Changing a minibinder against a ChsH2 OB-fold protein

The starting design is an 80-residue minibinder, modelled with its first strand lying along a strand of the target, a ChsH2 C-terminal OB-fold domain-containing protein from an unclassified Variovorax. All structures and binding effects described here are computed, not measured.

Target sequence: MTPHSSYTPEFLRFVAARSLRYACCSVCGRVLSFAQRLCSQHPRAALEWLPASGKARLHSFAVYRIAYGPALTPPYAVAVVELEEGPRLTSALTGPDSLHPRIGSALTARFEPSGRLVFSAGSDAAMLNPPSHSD

Starting binder: QSAEELFKRIEDAFEELSKRFDIKREDIVVAMYDEDKGQIMVAFKNGLYLVARKNNVYYRERGYAKPLRPPPRSLFYYLL

Predicted structure:
């Protein structure tokens, strides 16, 4: 649909294979946005698609508690996240406190069983820690 | 400008307007932060909404308390 039309086909193929990757120029190493198909400084250079760590920070968000159509059932949160490697993604926020986002908070990517890429706080959802974690 | 400053402006405006417009925090139906615009928007069930930007905060009445329109398309364009 329209939301992923701006992302490159390569990125989308990796996501479909449950792999989060980002692109770098093979010549200068600059990290590209997910909408860029080539390095602006080296437009003929191949791109290297590297595994992302999955770590991100919350950049922008919207929380909806009222329905505006049939596509999404409130309550839900949508975010722009910034991967630690640099590029930004728009994604659903899931997990504890996802309806009360804090700008700059640490988020971790994961793939739901359905294959959907989502981001959640690294607290007791505990991508990196046992159930006790948090701080 | 930081998100904390924008949230502070929204909090101050809410405290002032809650006396005038009979709004409560429980009446919030949309809360939105857009980093690219440097903007926070909070909308209430009665159609009032607050906007905090770089150097100001303001409110708009929707004239007759209509529900807020669908989410901004910019966020929907990037859902996976």

Binder Val29, Ala31 and Tyr33 form backbone hydrogen bonds with target Arg65, Val63 and Phe61, respectively. The binder's first helix rests on target Phe61 and Ile103, its Asp36 forms a salt bridge with target Arg88, and its tail lies across target Tyr68, Leu72 and Val78. Each trial changes the parent sequence, meaning the best binder so far.

1. Binder Val29 packs against target Ile66, and binder Asp34 grazes target Ser60. Does Val29Ile + Asp34Asn enhance predicted binding? No, it reduces it. The variant has no reliable pose, so neither the extra bulk nor the lost charge can be singled out.

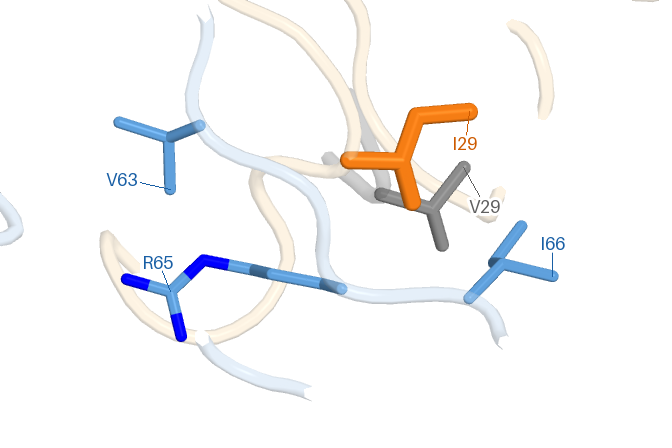
Val29Ile beside target Val63, Arg65 and Ile66, with the old side chain gray, the new one orange and target residues blue. In every panel, a dashed line is a polar contact in that particular model; the text follows the consensus of the predictions, so the two can differ.

2. Binder Phe7 rests on target Phe61, while binder Tyr33 lies against target His59, Ser60, Phe61 and Ile103. Would swapping the parent sequence for Phe7Tyr + Tyr33Trp improve predicted binding? No, it is a setback. No convincing complex emerges. Both changes enlarge side chains around target Phe61, so crowding is possible.

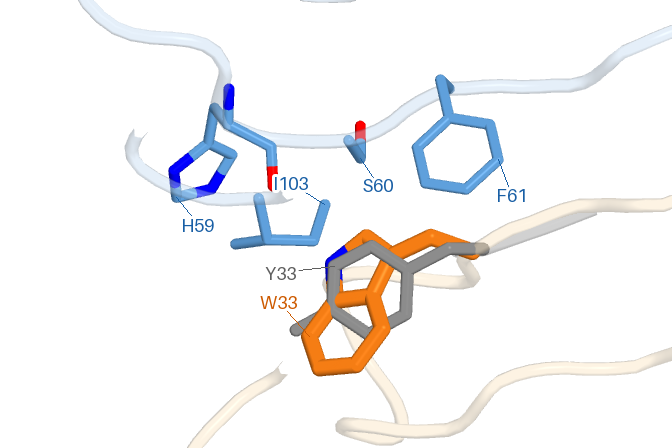
Tyr33Trp with target His59, Ser60, Phe61 and Ile103.

3. Binder Val30 contacts target Tyr64 and Tyr68, and binder Leu80 brushes target His4. What happens when the binder carries Val30Met + Leu80Tyr? Predicted binding deteriorates. The placement is too uncertain to reveal which change matters.

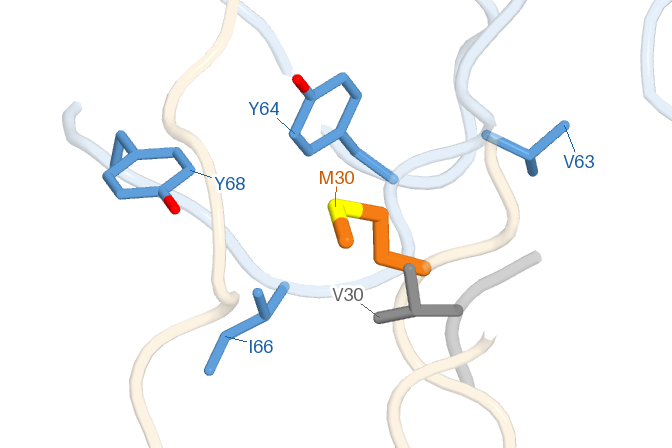
Val30Met with target Tyr64, Ile66 and Tyr68.

4. Binder Val29 sits against target Ile66, and binder Pro70 against target Tyr68. Is Val29Ile + Pro70Met an upgrade? No, it is a predicted downgrade, again without a dependable pose. Sharing Val29Ile with trial 1 makes isoleucine a suspect, although losing proline's rigidity could also matter.

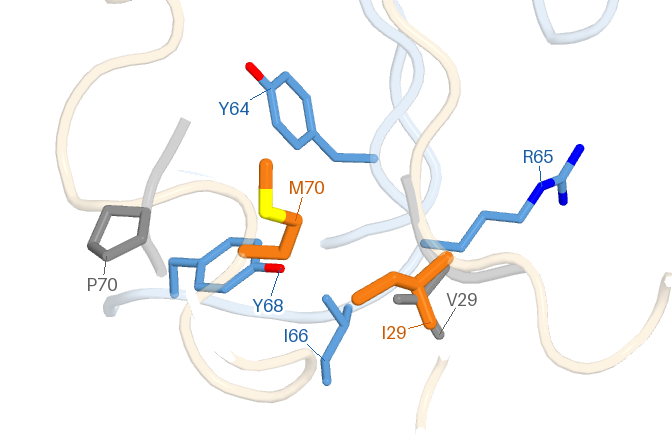
Val29Ile + Pro70Met laid onto the earlier pose, with target Tyr64, Arg65, Ile66 and Tyr68.

5. Binder Val30 touches target Tyr64 and Tyr68, and binder Leu79 touches target Leu72 and Val78. Will Val30Glu + Leu79Ile let the binder engage more strongly? No, it is predicted to engage less strongly. With no trustworthy pose, the added charge and the altered branching both remain possible causes.

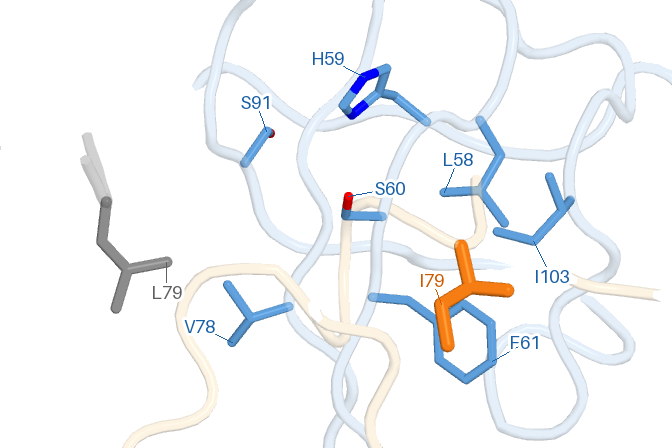
Leu79Ile laid onto the earlier pose, with target Phe61, Val78 and Ser91 among the residues drawn.

6. Binder Ala31 pairs with target Val63 through the backbone. Does Ala31Thr help or hurt? It helps greatly in the prediction, and the variant becomes the parent sequence. Thr31 keeps the pairing. Binder Phe76 gains contact with target Tyr68, while binder Leu68 loses its hydrogen bond to that residue and binder Leu79 leaves target Val78. These shifts hardly explain so large a gain. Threonine, branched at its beta carbon, favors strands more than alanine does and may steady the paired edge.

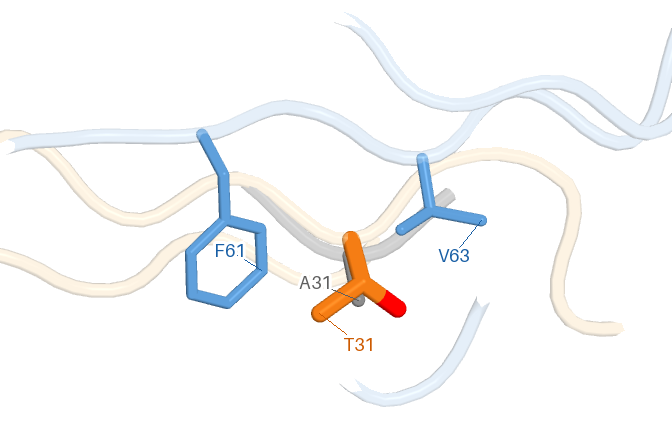
Ala31Thr with target Phe61 and Val63.

7. Binder Leu75 lightly touches target Phe61, Ala62, Tyr64, Val78 and Val80. Does Leu75Gln enhance predicted binding? No, it is essentially unaltered, and the parent sequence stays. The pose shifts, Gln75 finds no lasting partner, and binder Phe76 leaves target Tyr68. The leucine's glancing contacts apparently contribute little.

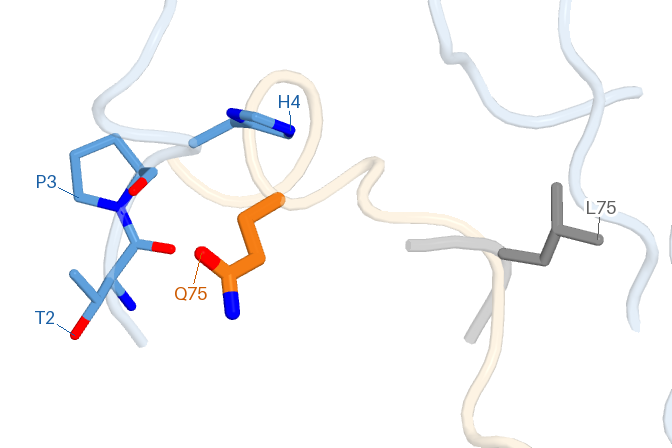
Leu75Gln with the old binder laid onto the new pose, near target Thr2, Pro3 and His4.

8. Binder Val30 packs against target Tyr64 and Tyr68. Binder Glu35 rests on target His59 and bonds through its backbone to target Ser60. Would Val30Gln + Glu35Gln improve on the parent sequence? No, it is predicted to be a lateral change and is not kept. In a shifted pose, Gln30 retains only target Tyr64, and Gln35 adds a hydrogen bond to the target His59 backbone. The tail gains contacts with target Tyr64, Leu72 and Val78 but loses one with Tyr68. Gains and losses may cancel.

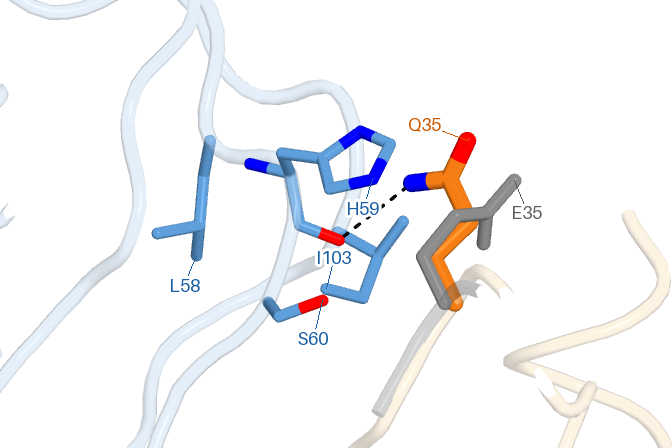
Glu35Gln with target Leu58, His59, Ser60 and Ile103.

9. Binder Glu35 contacts target His59 and Ser60, and binder Leu80 skims target His4. What happens with Glu35Arg + Leu80Gln? Predicted binding improves, and both changes carry forward. Arg35 keeps the old contacts and adds a hydrogen bond to target His59, while Gln80 only brushes target Met1 and Pro3. The pose shifts, and binder Phe76 leaves target Tyr68. Arginine's long, hydrogen-donating side chain is a plausible cause, though it is not tested alone.

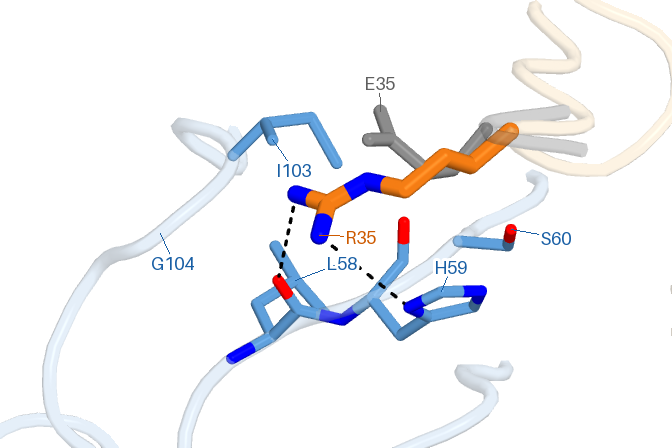
Glu35Arg with target His59, Ser60, Ile103 and Gly104.

10. Binder Pro70 now only grazes target Tyr64 and Tyr68, and binder Arg73 has no steady partner. Is Pro70Ala + Arg73Lys an upgrade? No, the prediction is a sideways move, so neither change is kept. Ala70 still grazes target Tyr68, and Lys73 stays free, suggesting that little depends on either side chain.

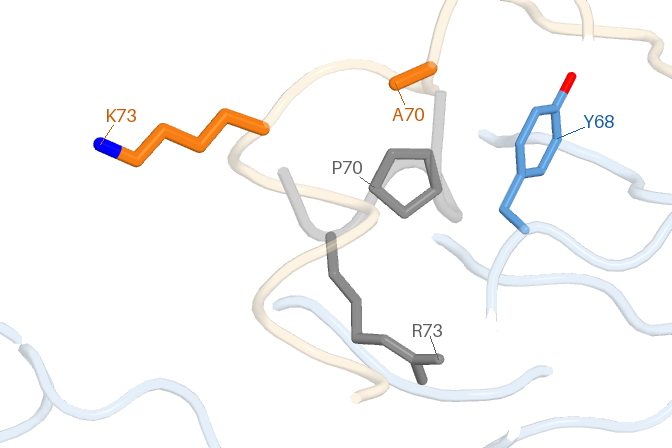
Pro70Ala + Arg73Lys with the old binder laid onto the new pose, beside target Tyr68.

11. Binder Ile40, on the second strand, makes no regular target contact, and binder Tyr78 just reaches target Thr90. Will Ile40Ala + Tyr78Glu let the binder engage more strongly? Yes, it is predicted to, and this becomes the parent sequence. The pose shifts and Glu78 packs against target Val78, presumably through its methylene groups, while Ala40 stays out of contact. Smaller side chains may let the binder settle differently, but the two effects cannot be separated.

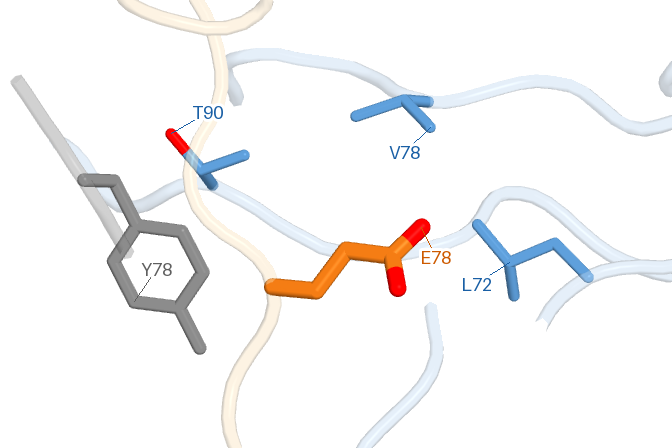
Tyr78Glu with the old binder laid onto the new pose, near target Leu72, Val78 and Thr90.

12. Binder loop residues Ala65 and Pro72 have no lasting hold on the target. Does Ala65Gln + Pro72Gln help or hurt? Neither, according to the prediction, and the parent sequence stands. Both glutamines remain unengaged, which may explain the indifference. As the pose shifts, binder Pro70 meets target Tyr64 and Tyr76, and binder Phe76 meets target Ser91, to no evident benefit.

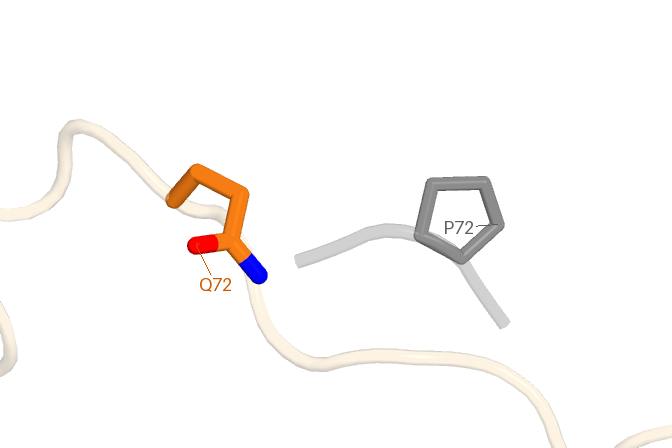
Pro72Gln with the old binder laid onto the new pose and no target residue close enough to draw.

13. Binder Val29 pairs with the target Arg65 backbone and packs against target Ile66. Does Val29Tyr enhance predicted binding? No, it reduces it sharply. Tyr29 keeps both contacts, and binder Pro67 even gains one with target Tyr68, so the contacts do not explain the loss. Together with the isoleucine variants, this suggests that the position tolerates extra bulk poorly.

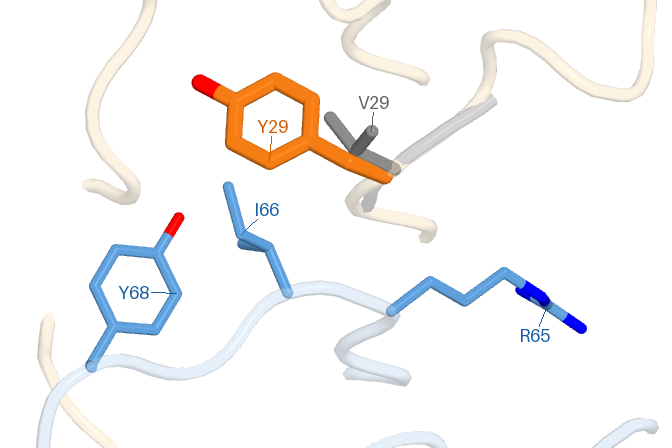
Val29Tyr with target Arg65, Ile66 and Tyr68.

14. Binder Asp34 brushes target Ser60, and binder Leu75 now brushes target Thr90. Would Asp34Glu + Leu75Arg improve on the parent sequence? No, predicted binding is about level, and neither change is kept. In a shifted pose, Glu34 still skims target Ser60 and Arg75 skims target Ser5. Both positions seem peripheral.

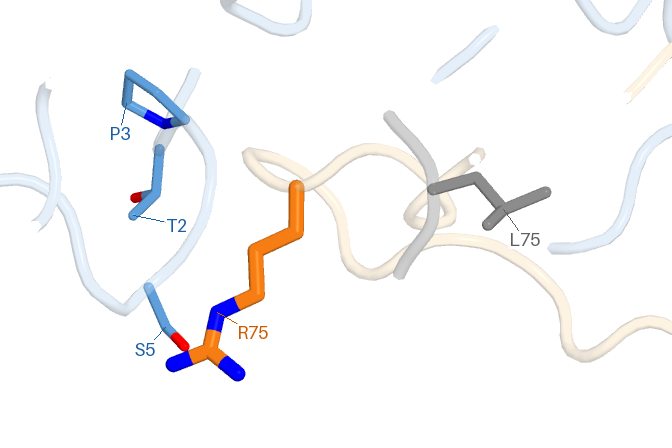
Leu75Arg with the old binder laid onto the new pose, near target Thr2, Pro3 and Ser5.

15. Binder Ile28 grazes target Arg65, while binder Arg35 hydrogen-bonds to target His59, including its backbone. What happens with Ile28Phe + Arg35Phe? Predicted binding deteriorates. Phe28 packs against target Arg65, and binder Val30 regains target Tyr68. Phe35 keeps its packing and its backbone bond to target Ser60, but its ring cannot replace the hydrogen bonds to His59. That loss is a likely cause, although Phe28 may contribute.

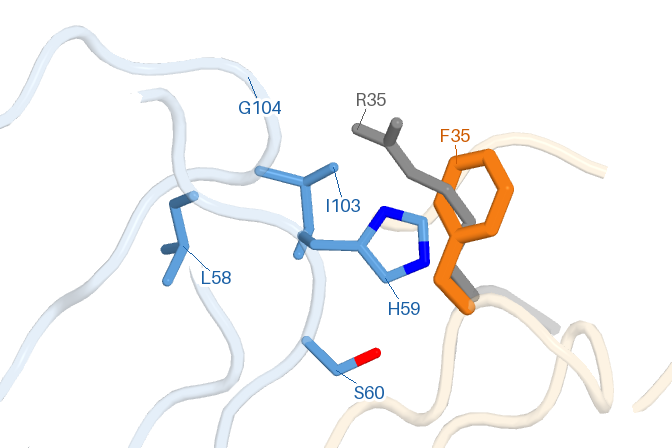
Arg35Phe with target Leu58, His59, Ser60 and Ile103.

16. Binder Arg73 has no consistent target contact. Is Arg73Lys alone an upgrade? No, it is a predicted sideways move and is not kept. Lys73 just reaches target Tyr64, and binder Val30 picks up target Tyr68. Exchanging one positive residue for another at the fringe appears to matter little.

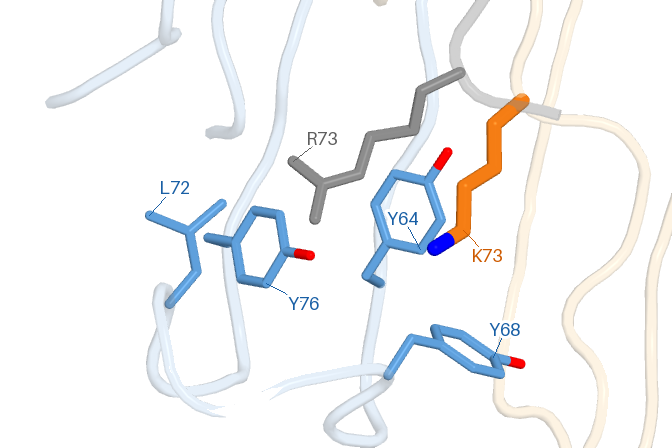
Arg73Lys with target Tyr64, Tyr68, Leu72 and Tyr76.

The best design comes from trial 11 and carries Ala31Thr + Glu35Arg + Ile40Ala + Tyr78Glu + Leu80Gln. It is predicted to bind far better than the start, with a confidently modelled interface.

Final binder: QSAEELFKRIEDAFEELSKRFDIKREDIVVTMYDRDKGQAMVAFKNGLYLVARKNNVYYRERGYAKPLRPPPRSLFYELQ

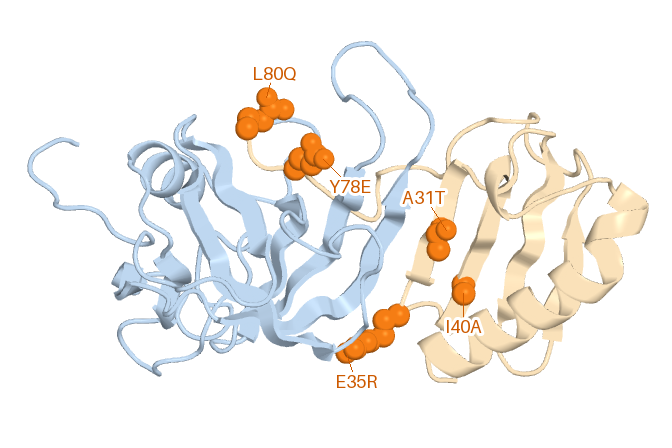
The final complex, with the target pale blue, the binder pale orange and side chains that differ from the start as orange spheres.

The predictions favor a binder strand paired with target Phe61 through Arg65, with compact valine at binder position 29 and threonine at 31, the only change shown to help on its own. At binder position 35 they favor a long hydrogen-bond donor facing target His59, although glutamine brings no net gain in its paired trial. Next door, binder Asp36 bonds to target His59 and Arg88.

Nonpolar packing completes the modelled interface. Binder Phe7 and Tyr33 cover target Phe61, and binder Ala3 and Tyr33 meet target Ile103. In the tail, binder Phe76 lies on target residues 60 to 62 and 78 to 80, binder Glu78 on target Val78, and binder Leu79 on target Val15. Binder positions 65, 72, 73 and 75 tolerate the polar replacements tried. The predictions argue most clearly against bulk at binder position 29 and, more tentatively, against larger aromatics at 7 and 33 or a nonpolar ring at 35.